# Mutational analysis of a nanobody against a DUF1896 family protein

Target, a DUF1896 family protein: MEAILQQKLHDYIVSHNPELLLKLQENFSLTTYISDKVAVTMAMVKSLIQEGRTPYDIEELALQEMTAELRPSKFLYLKNILEEEFPDEYNKFSEAGVLTYELVNLIDACQEIFQNAEFSEANEDNRFLRYAVIAQVHDYLL

Starting nanobody, numbered sequentially along the chain: QVQLVESGGGLVQAGGSLRLSCAASGSIIRNDDMGWYRQAPGKQRELVAAIDSDGSPDYADSVKGRFTLSRDNAKNTVYLQMNSLKPEDTAVYYCNVLRRAFYWGQGTQVTVSS

Predicted starting complex, target first:
């Protein structure tokens, strides 16, 4: 179970939070981060086994617990905005193989906006936040 | 590209009022969500007020209750009424279209003295 959860958390970070992946790789702490997160979650896993939950349900619930502080993804939020509002630049970056690089830089460029809004699942659909981020993306692309 | 002309800025004492105007070419304002942004020296540009094509406004918490954004689609213009002005409202104010790529103009300076 631990090895499966470690792989699932790794795959989740790669697809949803590449900015965290890069930070952890740079500090040589990726393996420790993943193993510590899985270890903290193992009490929950043992309880779910005792309840007679299926391995599939346990893995989904455990992954949801381990990723709670990583949601919502700023990376995917900005990817959506770039694709919908700036499609020419999105396609150019994608074709040049630099889309992930530019999106990680955009997270940094929008840091104050996300902090001031306290970006969360409660406000990720807020139109005022979206308008503010669109303006910052435009300034970045100049 | 939309041409937008900001006007109405100036020097005013704290507690005073100003009305900013944003006039646009063609019918673009009537079909788009419009907003006012501000940028103080050394700070990032921030959205202070937005109004959708139906006239429904939203405001940043820092200006809510003091600023009123409205649109006059017949004149292709949006207005920002700023009341109870504070020194921290001192900034260059810009209007823009809130969706898709847009262009920052010169803005209009608002200076609030204590």

All structures and binding outcomes are computed, and none is measured.

## Variant 1

The binder mutations are Asp52 to Thr, Ser56 to Asn and Phe102 to Tyr. Originally, target Arg127 forms a salt bridge with Asp52 and a hydrogen bond with the Ser56 backbone, while Phe102 rests against target Ile134, Ala135 and His138. Engineered into the starting design, these mutations roughly preserve predicted binding.

Target Arg127 loses both contacts and its salt bridge to binder Asp58, and Tyr102 keeps only a backbone hydrogen bond to target His138. These losses leave the tolerance unexplained. The starting sequence remains the working design.

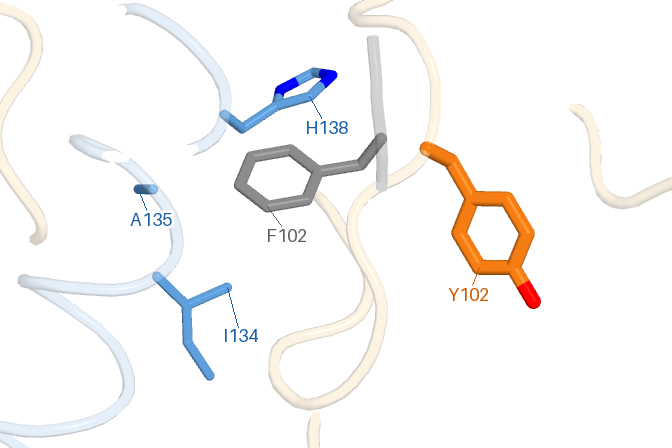
Phe102 to Tyr beside target Ile134, Ala135 and His138, with the old side chain gray, the new one orange and target residues blue. Throughout, dashed lines are the polar contacts of just the one model drawn; the discussion ignores those that don't recur across predictions.

## Variant 2

Asp58 to Ser, Arg99 to Trp and Arg100 to Trp replace three charged residues. Asp58 pairs with target Arg127 and contacts target Phe128; Arg99 pairs with target Glu85, which Arg100 grazes. So modified, the binder is predicted to bind far less readily.

No reliable pose emerges. Lost salt bridges or added bulk could be responsible.

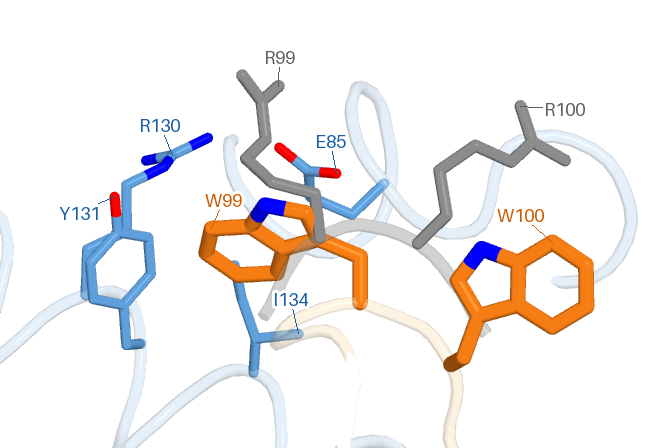
Arg99 to Trp and Arg100 to Trp, overlaid on the earlier pose near target Glu85, Arg130, Tyr131 and Ile134.

## Variant 3

Asp33 to Ser, Asp58 to Gly and Arg99 to Tyr replace a hydrogen-bond partner of target Tyr131 and the same two salt-bridging residues. According to the prediction, this variant binds far worse than the working design.

Its placement is uncertain, and no single mutation can be blamed.

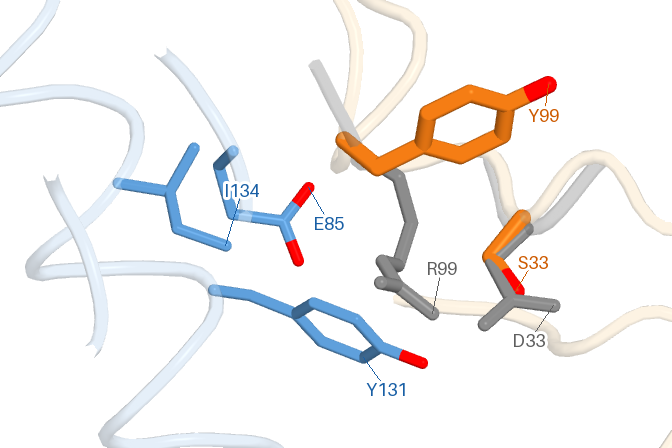
Arg99 to Tyr and Asp33 to Ser, overlaid on the earlier pose near target Glu85, Tyr131 and Ile134.

## Variant 4

Tyr59 to Thr and Arg100 to Val alter residues that skim target Phe128 and Glu85, respectively; Phe102 to Asn removes the ring lying against target Ile134, Ala135 and His138. Introduced into the working design, the mutations loosen predicted binding.

The new contacts cannot be assigned reliably, but losing two aromatic rings may cost nonpolar surface.

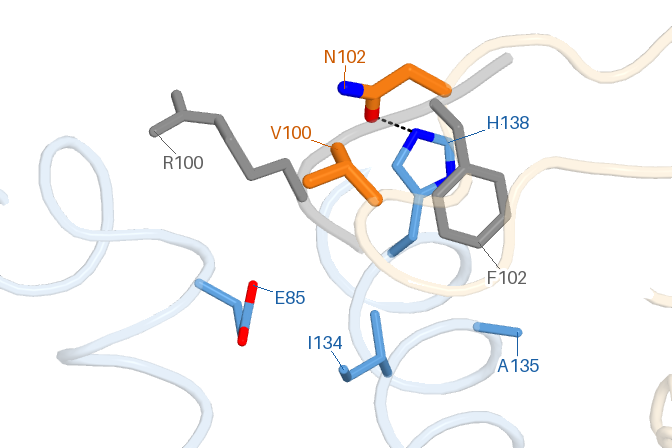
Phe102 to Asn and Arg100 to Val, with target Glu85, Ile134, Ala135 and His138.

## Variant 5

This variant combines Pro57 to Ala, Asp58 to Glu and Leu98 to Phe. Pro57 grazes target Arg127, Asp58 pairs with it, and Leu98 leans on target Tyr131. The binder is expected to bind about as before.

Glu58 keeps the salt bridge and adds a hydrogen bond to target Asn126, Phe98 still meets target Tyr131, and Ala57 makes no lasting contact. Losses elsewhere, including the bridge from Arg99 to target Glu85, may offset any gain.

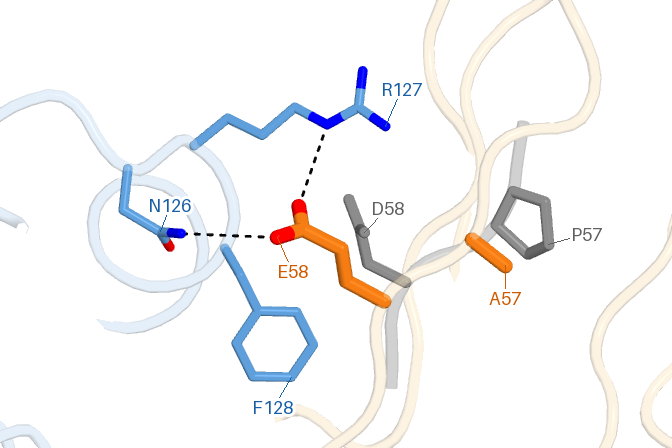
Asp58 to Glu and Pro57 to Ala, with target Asn126, Arg127 and Phe128.

## Variant 6

Tyr59 to Phe removes the hydroxyl from a side chain that brushes target Phe128. In the prediction, the variant binds much like the working design.

The light contact persists, suggesting that the hydroxyl is dispensable.

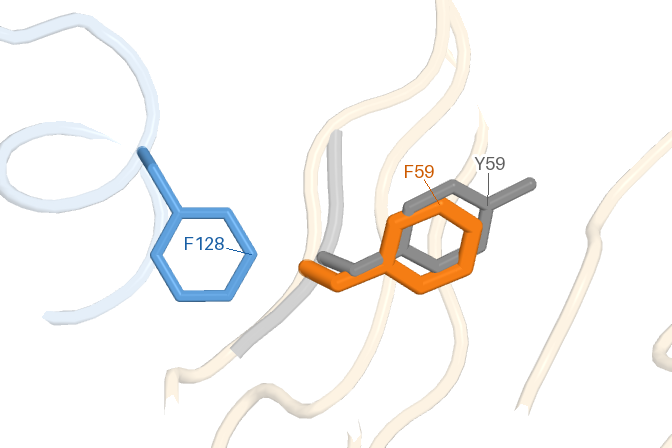
Tyr59 to Phe beside target Phe128.

## Variant 7

Ser56 to Val changes a residue whose backbone hydrogen-bonds to target Arg127. Built into the working design, the mutation essentially preserves modelled binding.

Val56 keeps the bond, probably because it does not involve the side chain.

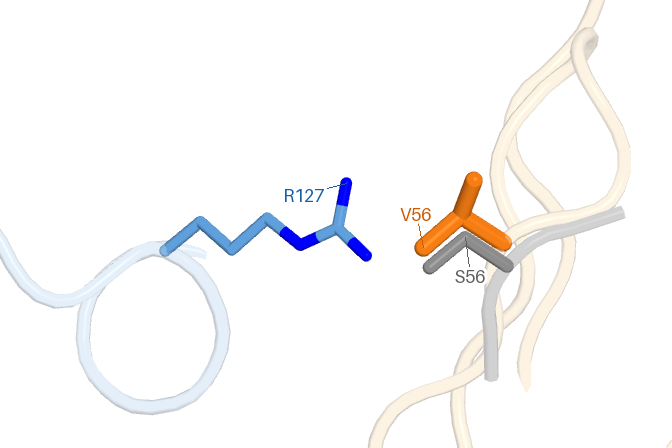
Ser56 to Val beside target Arg127.

## Variant 8

Tyr103 to Arg adds a charge at a CDR3 position with no persistent target contact. The binder is predicted to bind about as readily as before.

Arg103 also finds no stable partner, which likely explains the tolerance.

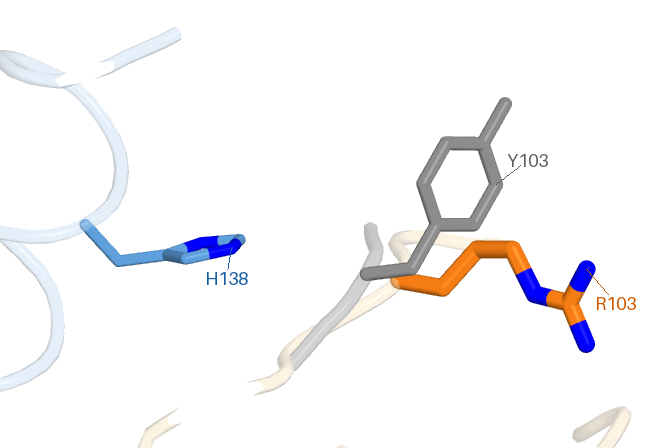
Tyr103 to Arg, with target His138.

## Variant 9

Leu98 to Glu puts an acid where leucine lies against target Tyr131. The prediction has this variant binding far worse than the working design.

No dependable pose results. A carboxylate is costly to strip of water and probably suits this aromatic surface poorly.

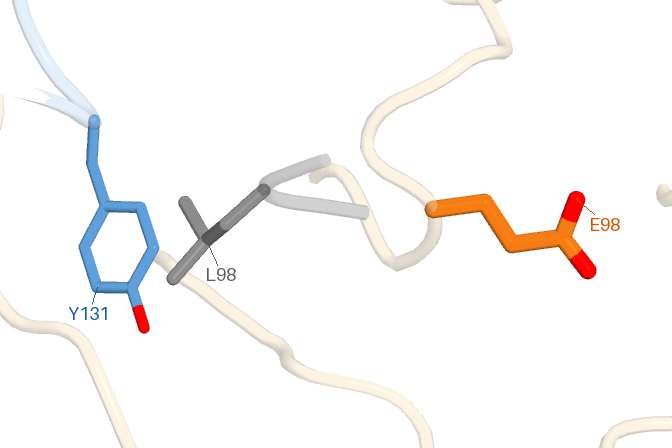
Leu98 to Glu, overlaid on the earlier pose beside target Tyr131.

## Variant 10

Asp58 to Glu, Tyr59 to Trp and Arg99 to Lys conservatively replace residues facing target Arg127, Phe128 and Glu85. Added to the working design, they leave predicted binding about level.

Glu58 retains its salt bridge and Trp59 remains peripheral. Lys99 lies against target Tyr131 instead of pairing with target Glu85, suggesting that this pairing is replaceable.

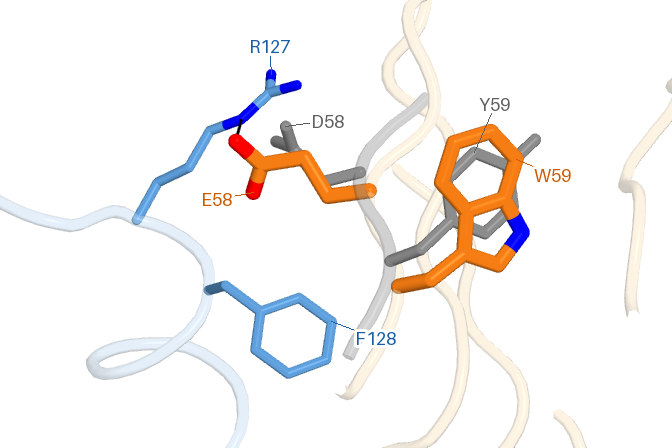
Asp58 to Glu and Tyr59 to Trp, with target Arg127 and Phe128.

## Variant 11

Arg99 to Gly removes the side chain that bridges to target Glu85. The binder is now predicted to bind far more readily, and this variant becomes the working design.

Gly99 only skims target Glu85 and Tyr131. Binder Asp33 gains a salt bridge to target Arg127, while Ala50 loses contact with target Tyr131. Reduced bulk or greater backbone freedom may let the interface settle more favorably.

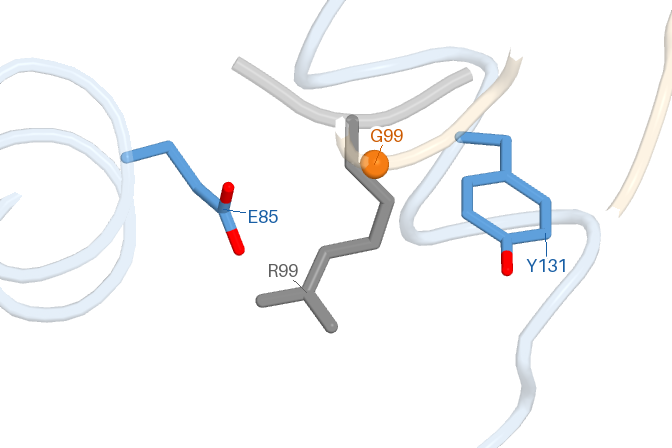
Arg99 to Gly, with target Glu85 and Tyr131.

## Variant 12

The mutations are Asp33 to Thr, Ala50 to Ser and Asp52 to Asn. Asp33 engages target Arg127 and Tyr131, Ala50 contacts target Phe128, and Asp52 now just grazes target Arg127. Engineered into the working design, they greatly loosen predicted binding.

The pose is unresolved. Losing the Asp33 charge is a plausible cause, though it is not isolated here.

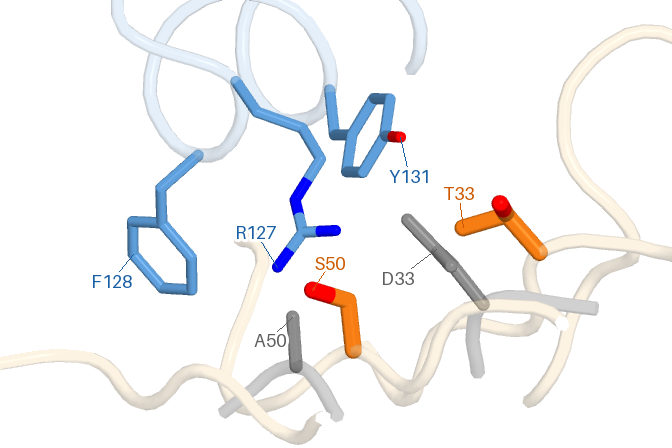
Asp33 to Thr and Ala50 to Ser, with target Arg127, Phe128 and Tyr131.

## Variant 13

Leu98 to Phe, now alone, enlarges the side chain against target Tyr131. With it, the binder is expected to bind far less readily.

No trustworthy pose explains the drop. Variant 5 tolerates this mutation alongside Arg99 and two other changes, so its effect appears to depend on context.

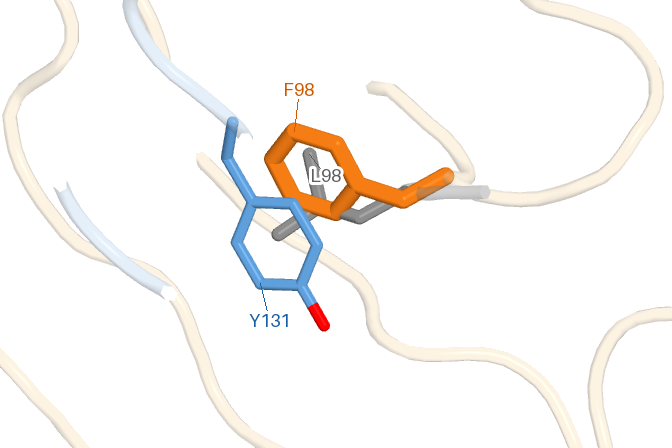
Leu98 to Phe beside target Tyr131.

## Variant 14

Asp33 to Arg reverses the charge of a residue that pairs with target Arg127 and hydrogen-bonds to target Tyr131. According to the prediction, the variant binds far worse than the working design.

The pose shifts, and Arg33 pairs with target Glu85 instead. Binder Tyr37 and Gln44 lose hydrogen bonds to the target backbone, and new contacts elsewhere apparently fail to compensate.

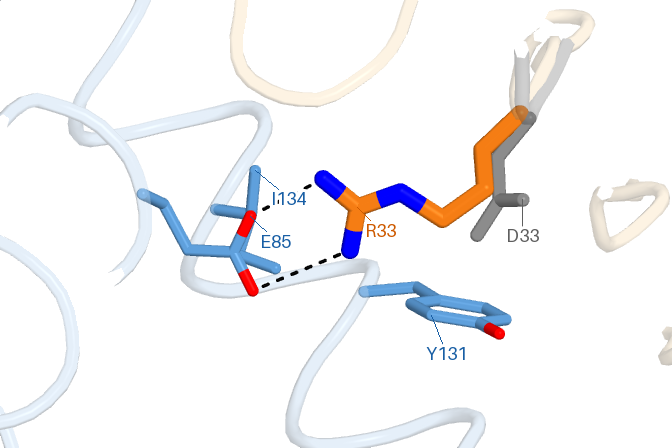
Asp33 to Arg near target Glu85, Tyr131 and Ile134, with the old binder overlaid on the new pose.

## Variant 15

Tyr59 to Leu replaces the ring that brushes target Phe128. Placed in the working design, the mutation weakens computed binding.

Leu59 makes similarly light contact, so the contacts offer no explanation. The earlier tolerance of Phe and Trp hints at an aromatic preference.

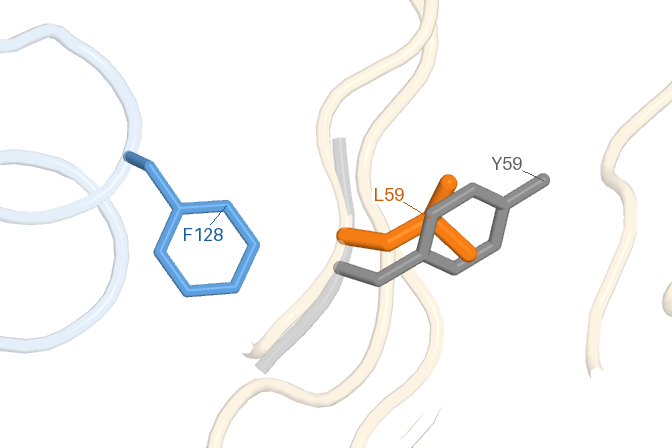
Tyr59 to Leu beside target Phe128.

## Variant 16

Leu98 to Tyr, Ala101 to Gly and Phe102 to Ile alter CDR3. Leu98 contacts target Tyr131, Ala101 has no steady partner, and Phe102 covers target Ile134, Ala135 and His138. The binder is now predicted to bind more readily, and all three mutations enter the working design.

In a shifted pose, Tyr98 spans target Tyr131 and Ile134, and Ile102 lies against target Glu85 and Ile134. Gly101 and Ile102 form backbone-to-backbone hydrogen bonds with target Glu84 and Glu85, respectively. Target Asp139 trades its salt bridge with binder Arg45 for a hydrogen bond with Gln44. The backbone pairing may underlie the gain, but no mutation can be credited alone.

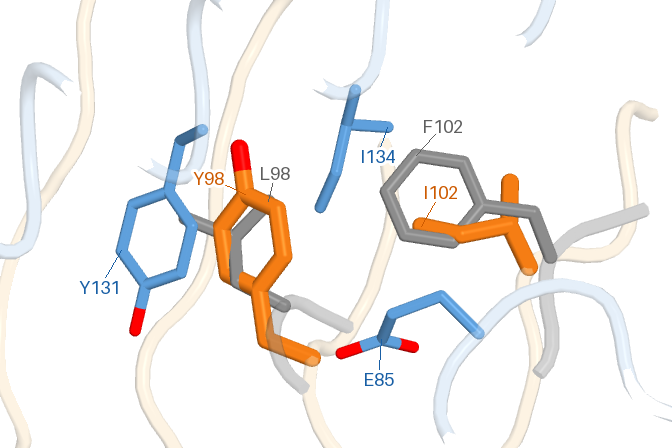
Phe102 to Ile and Leu98 to Tyr near target Glu85, Tyr131 and Ile134, with the old binder overlaid on the new pose.

## Variant 17

Ser53 to Thr accompanies Tyr98 to Leu and Ile102 to Ser. Ser53 lacks a stable target contact, whereas Tyr98 and Ile102 both meet target Ile134. The prediction has this variant binding far worse than the working design.

It cannot be placed reliably. Reduced nonpolar cover of target Ile134 is one possible cause.

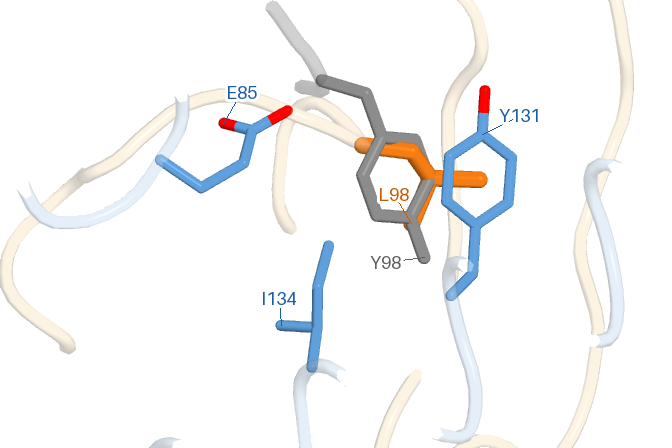
Tyr98 to Leu, overlaid on the earlier pose near target Glu85, Tyr131 and Ile134.

## Final design and target preferences

Variant 16 is the best design, with far better predicted binding than the start. It carries Leu98 to Tyr, Arg99 to Gly, Ala101 to Gly and Phe102 to Ile.

Final sequence: QVQLVESGGGLVQAGGSLRLSCAASGSIIRNDDMGWYRQAPGKQRELVAAIDSDGSPDYADSVKGRFTLSRDNAKNTVYLQMNSLKPEDTAVYYCNVYGRGIYWGQGTQVTVSS

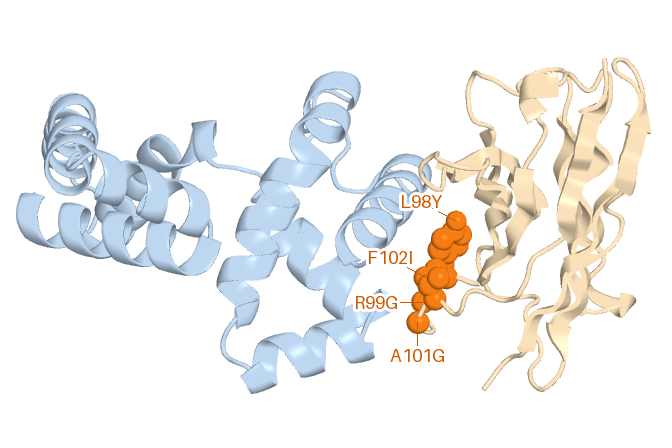
The final complex, with the target pale blue, the binder pale orange and side chains that differ from the start as orange spheres.

The predictions favor a binder that covers the target's helical surface at Phe128, Tyr131, Ile134 and Ala135 with nonpolar or aromatic side chains, here Tyr37, Leu47, Ala50, Tyr98 and Ile102. They favor Asp at binder position 33, facing target Arg127 and Tyr131, and apparently an aromatic residue at 59. Framework Gln44, Arg45 and Trp104 extend the interface to target His138 and Asp139.

In CDR3, Gly99 gives the only predicted gain traced to one mutation. Tyr98, Gly101 and Ile102 are favored as a set, with the loop backbone bonding to target Glu84 and Glu85. The predictions disfavor Arg at binder position 33, Leu at 59, Glu at 98 and, alongside Gly99, Phe at 98. Small polar residues at 102 and loss of the acid at 58 also fare poorly, though they are tested only with other mutations.